The target is a peptidase C39 domain-containing protein from Hymenobacter.

Target sequence: MNLVLQKPGSSNCGQCCVAMIAGLTRKQSCKKFGTKGVTTTKSVSRVLKKLGYQVNERLVSFRKESSLPDTCMLRLRFPKEVQRTGHWVVYHNGLIYCPSLGIYSYTELSTRDGVKCTSYLGFTAK

Starting antibody Fv, numbered sequentially along each chain: VH: QVQLQQSGPELVRPGASVKISCKASGYTFTDFLMNWVKQRPGQGLEWIGWILPRNGKTKYNEKFKGKATLTVDKSSSTAFMQLSSLTSEDSAVYFCATRDQYGEYYWGQGTTVTVSS VL: DIVMTQAAFSNPVTLGTSASISCRSSKSLLFVDRNNMLYWYLQRPGQSPQLLIYRASNRASGVPDRFSGSGSGTDFALRISRVEAEDVGVYYCGQDLSGAMTFGTGTKLELK

Computed backbone of the complex, before any changes:
Amino acid sequence: MNLVLQKPGSSNCGQCCVAMIAGLTRKQSCKKFGTKGVTTTKSVSRVLKKLGYQVNERLVSFRKESSLPDTCMLRLRFPKEVQRTGHWVVYHNGLIYCPSLGIYSYTELSTRDGVKCTSYLGFTAK
Amino acid sequence: QVQLQQSGPELVRPGASVKISCKASGYTFTDFLMNWVKQRPGQGLEWIGWILPRNGKTKYNEKFKGKATLTVDKSSSTAFMQLSSLTSEDSAVYFCATRDQYGEYYWGQGTTVTVSS
Amino acid sequence: DIVMTQAAFSNPVTLGTSASISCRSSKSLLFVDRNNMLYWYLQRPGQSPQLLIYRASNRASGVPDRFSGSGSGTDFALRISRVEAEDVGVYYCGQDLSGAMTFGTGTKLELK
């Protein structure tokens, strides 16, 4: 899986996560979405299906890392004094691929105060 | 507290191989990347690569592909770097380095490798 | 590939005065949440590098508050207020944004 970074100041972390999953460029993924802006679970699911994935239509509440698929999209939240908006990252075999922060182990992310993984979007290749 | 203890100095012949170690303590060894960095005498720092102990995944600077091989022993919390086909250009101090849960880097004390006929 | 550029020497300073060391990257180091993936290290003679600043502006544990980092994007600075004798050495900037660690060539802090 190759890291795909978002442009500084952009809102396209969801497009970048899909690009990392499907092996696309950021521009190709934004084109698949029809927007460079904020994505939703619904728009992410629609684009992944078009790219040949079977996708759960609903987010699954996060419980623990051992319950995650080997690869999924994770939704992160932060305290509002850090950031009011959520953030999409890709979980892959114990690593977090963040369009904004780069690569960290999942354990590294989970040990930080105030960061929470709230849910994940599951998918499998057809 | 994070500590990285490296093996002692090595004096080796051209064409040989050497394997140096970095024993980690004070953190969960498997969860963080272990980096290796080269410094020739009087020169700057040059990144060689990293390994993630959890799954053995590596990344190398292209310059060091075929020269350096990174491995770990999870049971002893020890990272290793093997340098092959040694030449005088491989004479340097080699550091291991890791980043902790706050994004802070910690460095081993360095291992001097001297390649001499 | 990200190239990190530093001058080989700082402007000489008198003990107890301030110094500033510049670092420029060939690509922006800015990331989400206003973090720049930029690090500062001090290497004293015969020692391993010591982290001073992480992600451009965060002082590492145990580092005196006379060290501060600033800058964003491609231009960064390390400021040392009230320079002390133990601050003599080579200062490296480095980045880990690309999935690799790359370093500047180092700036030697000189005293008058």

Every structure and outcome here is predicted, and none is measured.

## Design 1

Q: What do heavy R99Y and Y102D, both in CDR-H3, do to the starting design?

A: Computed binding goes down. The loop loses a positive charge and gains a negative one, but neither version has a reliable placement on the target, so contacts cannot explain the loss.

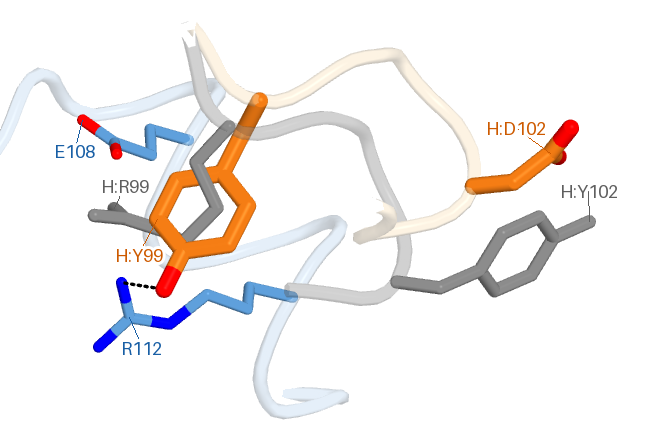
Heavy R99Y and Y102D with target E108 and R112, the old binder overlaid on the new pose (old side chains gray, new orange, target blue). Throughout, dashed lines are the polar contacts of just the one model drawn; some don't hold up in repeat predictions, and the text doesn't count them.

## Design 2

Q: How does heavy L52R fare with light F31I and L97F?

A: It comes out behind the start in the prediction. CDR-H2 gains a charge, light CDR-L1 loses a ring and CDR-L3 acquires one, while the binding pose stays uncertain.

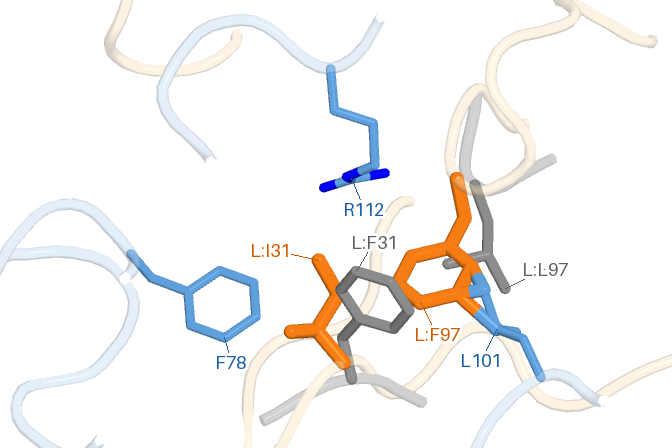
Light F31I and L97F with target F78, L101 and R112, overlaid in the new pose.

## Design 3

Q: What if heavy R99Y is paired with heavy Q101H?

A: The calculation disfavors this pair relative to the start. Rings replace two flexible CDR-H3 side chains, without yielding a dependable interface to interpret.

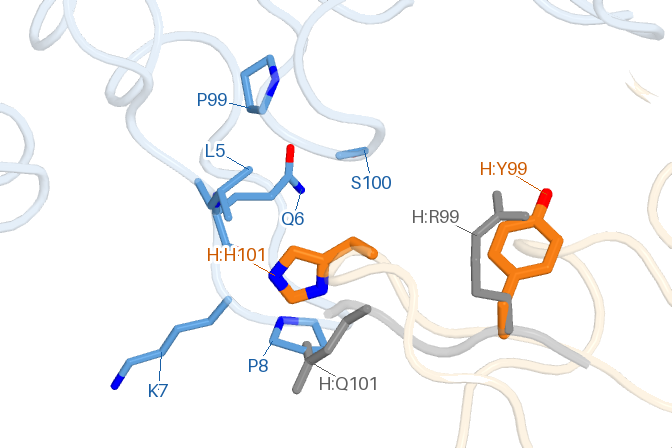
Heavy Q101H and R99Y with target L5, P8 and S100, overlaid in the new pose.

## Design 4

Q: What comes of heavy R99T with light D33Y?

A: A predicted loss against the start. CDR-H3 and CDR-L1 each give up a charge, but where the antibody sits remains unresolved, as does the cause.

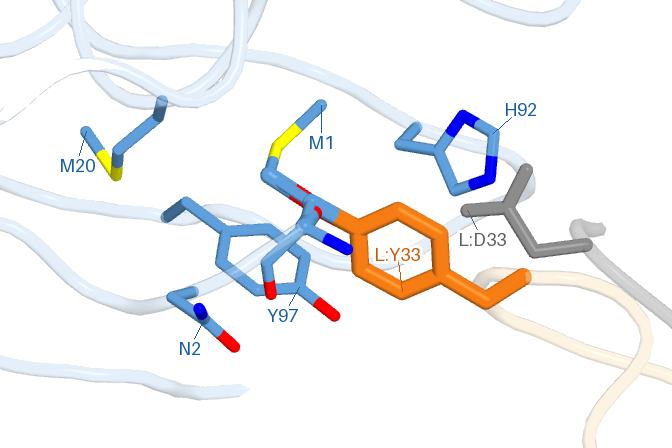
Light D33Y with target M1, H92 and Y97, overlaid in the new pose.

## Design 5

Q: How does heavy R99N with light F31I and N35Y compare with the start?

A: Computed binding falls, so the starting sequence stays. Heavy position 99 becomes shorter and neutral, and CDR-L1 trades one aromatic site for another. No trustworthy pose shows which matters.

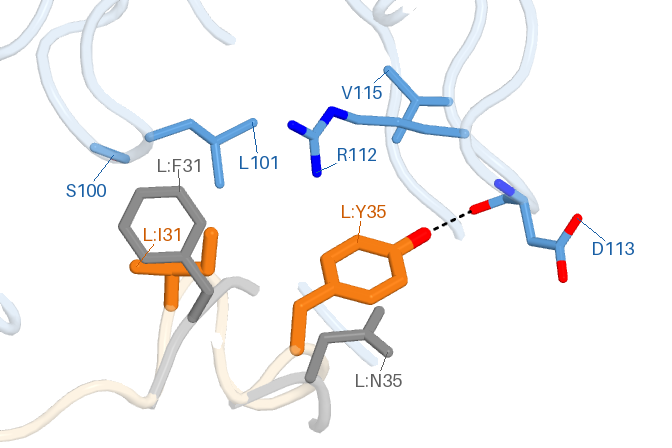
Light F31I and N35Y with target S100, L101 and R112, overlaid in the new pose.

## Design 6

Q: What happens with light R34Q in CDR-L1 and light R55S in CDR-L2?

A: They give a predicted gain, and both are carried forward. The antibody now has a defined pose, although neither new residue makes a lasting target contact. Shedding positive charge may reduce repulsion from a target rich in lysine and arginine, but that is an inference about the pair.

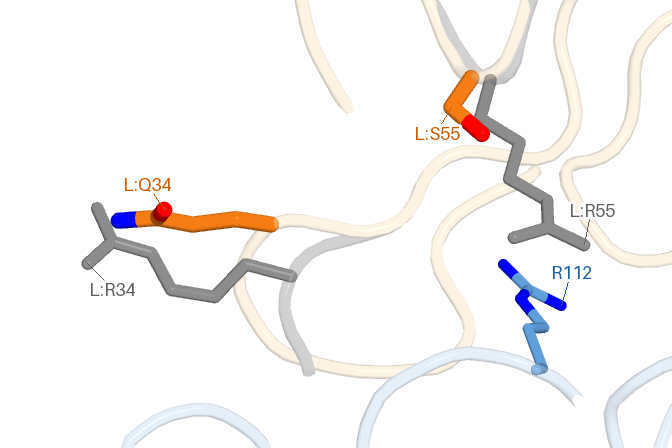
Light R55S and R34Q with target R112, overlaid in the new pose.

## Design 7

Q: What is the effect of three asparagines, heavy R54N and Q101N and light F31N?

A: A large predicted loss against design 6. There, heavy R54 forms a salt bridge with target E65, heavy Q101 rests against target T111, and light F31 lies against target F78, H87, S100 and L101. The variant has no reliable pose. Asparagine supplies neither the charge nor the broad nonpolar face, and either absence could contribute.

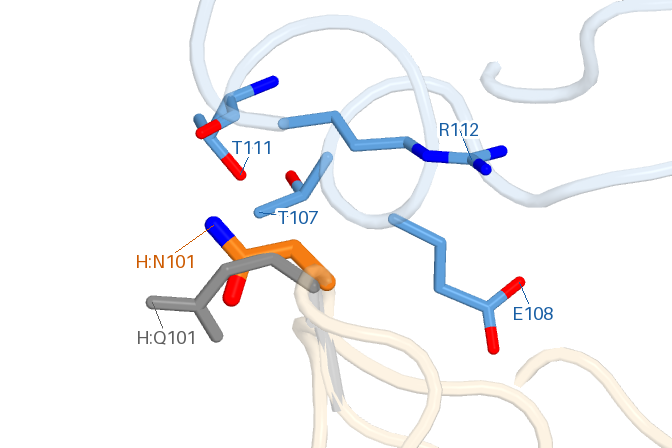
Heavy Q101N laid onto the earlier pose, with target T107, E108, T111 and R112.

## Design 8

Q: What about exchanging aromatics, with heavy W50F and light F31W?

A: This comes out far behind design 6 in the prediction. Heavy W50, in CDR-H2, covers target L95 and I103 beforehand, and afterward the pose is uncertain. A smaller ring may cover that patch poorly, or tryptophan may crowd the site near target F78 and H87.

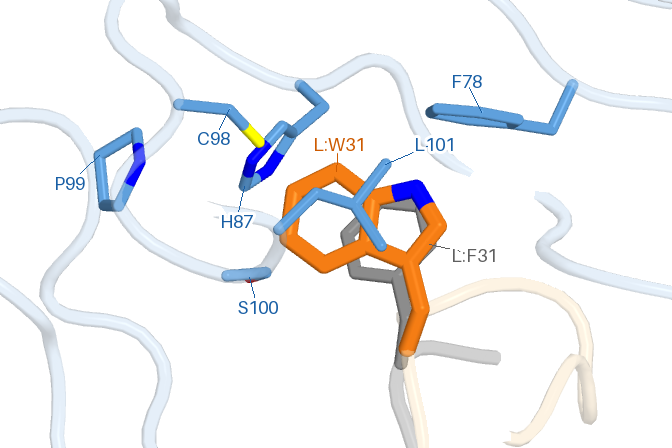
Light F31W laid onto the earlier pose, with target F78, H87, S100 and L101.

## Design 9

Q: Where do heavy D31N and light F31T and M101L lead?

A: Computed binding goes up sharply over design 6, making this the best design so far. Light T31 keeps the old ring's contacts with target S100 and L101 but gives up target F78 and H87. Its neighbor, light V32, now touches target S100 and makes a backbone hydrogen bond to it. Threonine's compact shape may let the loop settle closer, though smaller size alone is no guarantee: isoleucine and asparagine here appear in losing designs.

Heavy N31 retains aspartate's backbone hydrogen bond to target S105 and contact with target T107, while heavy F32 loses touch with that threonine. Light position 101 has no consistent contact before or after. The gain cannot be assigned to one mutation.

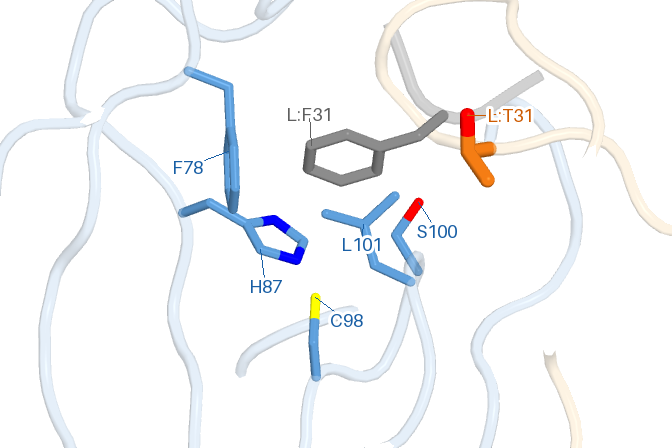
Light F31T with target F78, H87, S100 and L101.

## Design 10

Q: How do light D33M and M37L, both in CDR-L1, affect design 9?

A: The calculation favors them, and both are kept. Light D33 only grazes target K80 and L101, whereas methionine nestles against target F78, L101 and V115. A flexible nonpolar chain plausibly suits that hydrophobic patch better than a carboxylate. Light L37 also sits firmly against target L101, where methionine merely brushes target L101 and Y104, so either mutation may help.

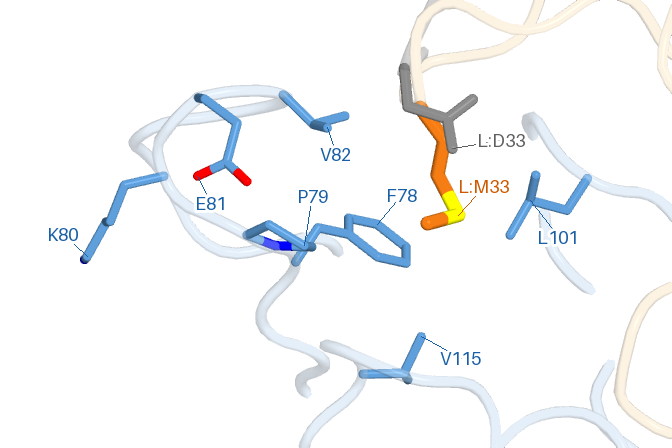
Light D33M with target F78, K80, L101 and V115.

## Design 11

Q: What follows from heavy L33V in CDR-H1 and heavy N55L in CDR-H2?

A: Computed binding drops far below that of design 10. In that design, heavy L33 lightly touches target L95, I103 and S105, and heavy N55 hydrogen-bonds to the backbone of target N93. Valine has less reach, and leucine's side chain cannot make that bond. Both are possible causes, but the variant's placement is too uncertain to tell.

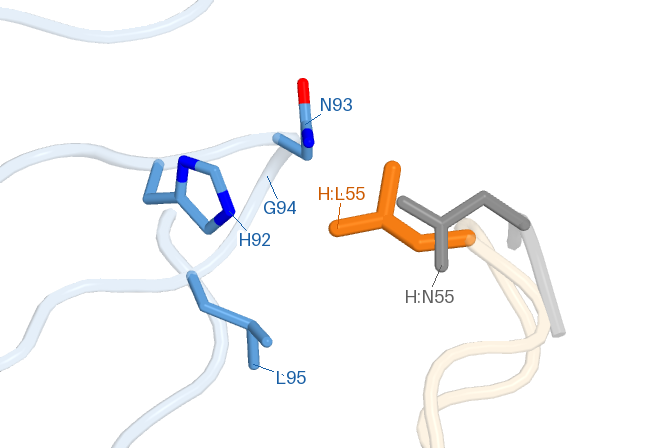
Heavy N55L laid onto the earlier pose, with target H92, N93, G94 and L95.

## Design 12

Q: How does heavy L33P perform alongside light M33R and L97I?

A: The calculation strongly disfavors it against design 10. No dependable pose remains. Proline may distort CDR-H1, and arginine brings a charge to where light M33 meets target F78, L101 and V115. Light L97 originally contacts target L5 and L101, and the effect of replacing it cannot be separated out.

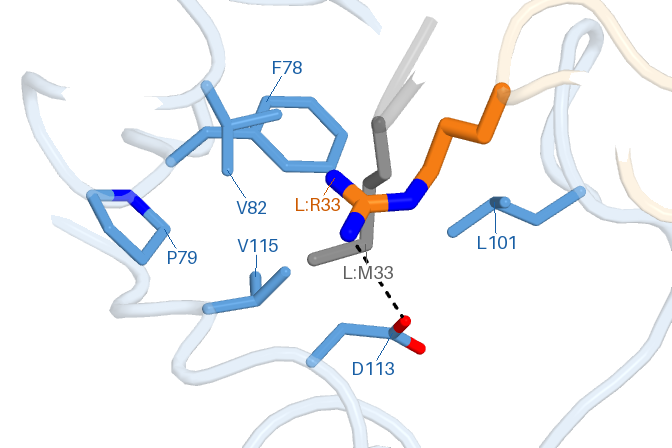
Light M33R with target F78, L101, D113 and V115.

## Design 13

Q: What do heavy L33R and R99Y do together?

A: They bring a large predicted loss against design 10. There, heavy R99 hydrogen-bonds to the backbone of target I103, lies along target Y104 and E108, and forms a salt bridge with that glutamate, despite the like charge of target R112 nearby. Tyrosine cannot keep the salt bridge, and heavy R33 would put a charge beside target L95 and I103. With the new pose unresolved, both explanations are tentative.

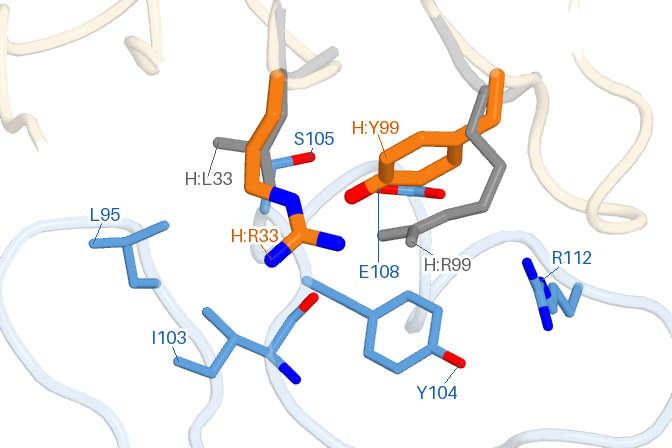
Heavy R99Y and L33R laid onto the earlier pose, with target L95, I103, E108 and R112.

## Design 14

Q: What if heavy L33V is combined with heavy K59I?

A: The pair finishes far behind design 10 in the prediction. Heavy I59, in CDR-H2, presses against target I103, which lysine only skims. However, heavy V33 trades leucine's faint contacts for a glancing one with target E108. Elsewhere, heavy K57 leaves target L95, and the backbone hydrogen bonds from heavy Q101 to target R112 and light V32 to target S100 disappear. These wider losses seem to outweigh the added local packing.

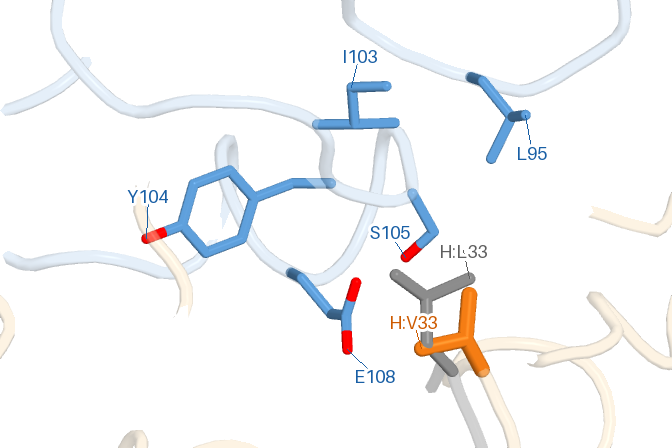
Heavy L33V with target L95, I103, S105 and E108.

## Design 15

Q: What results from heavy L33I and L52F with light L97I?

A: A predicted gain over design 10, and all three are kept. Heavy I33 fits against target L95, I103 and Y104, replacing leucine's marginal contacts. Heavy F52 keeps contact with target G94 and L95 and extends to target S105. Light I97 stays on target L101 while exchanging target L5 for S100. Better filling around target L95 is a reasonable explanation, though no mutation is tested alone, and light L97I also appears in the disfavored design 12.

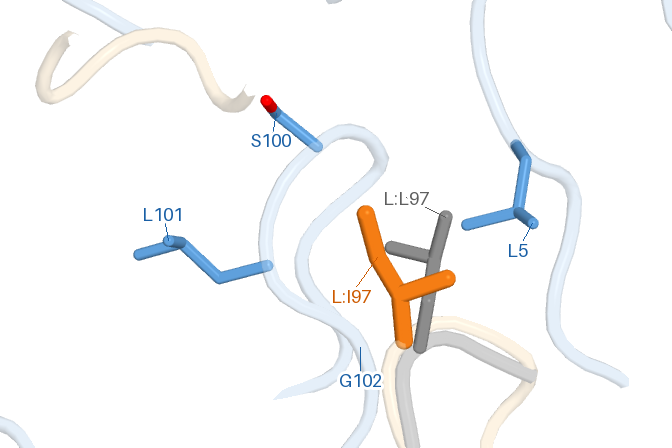
Light L97I with target L5, S100, L101 and G102.

## What the predictions favor

Design 15 is the overall best, far ahead of the start in computed binding and with a confidently modelled interface. It carries heavy D31N, L33I and L52F, and light F31T, D33M, R34Q, M37L, R55S, L97I and M101L.

Final sequence: VH: QVQLQQSGPELVRPGASVKISCKASGYTFTNFIMNWVKQRPGQGLEWIGWIFPRNGKTKYNEKFKGKATLTVDKSSSTAFMQLSSLTSEDSAVYFCATRDQYGEYYWGQGTTVTVSS VL: DIVMTQAAFSNPVTLGTSASISCRSSKSLLTVMQNNLLYWYLQRPGQSPQLLIYSASNRASGVPDRFSGSGSGTDFALRISRVEAEDVGVYYCGQDISGALTFGTGTKLELK

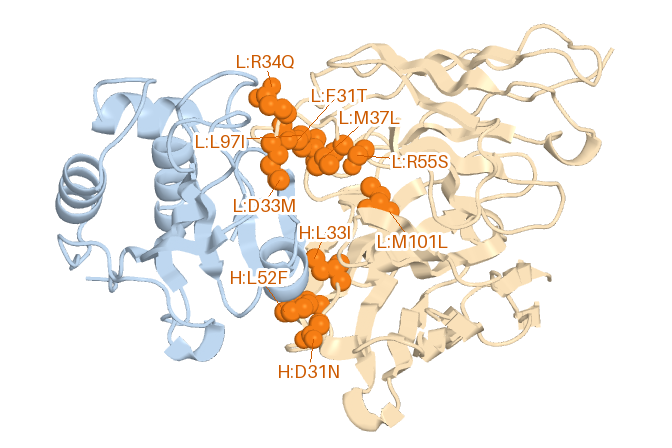
The whole final complex, target pale blue and binder pale orange, with side chains that differ from the start as orange spheres.

The predictions favor nonpolar cover for two patches. Around target L95 and I103, that means isoleucine at heavy 33 with aromatic heavy W50 and F52. Around target F78 and L101, it means light V32, M33, L37 and I97, with compact threonine at light 31.

Polar anchors surround this packing. The favored design keeps the salt bridges from heavy R54 to target E65 and heavy R99 to target E108, along with the hydrogen bond from heavy N55 to target N93. Heavy N31, heavy Q101 and light V32 add backbone hydrogen bonds, and neutral residues at light 34 and 55 are preferred to the arginine pair.

The predictions disfavor designs that strip those side-chain anchors, put a charge at light 33, combine heavy W50F with light F31W, or place valine, proline or arginine at heavy 33. Because every design changes several residues, these preferences are firmer for the combinations than for any single mutation.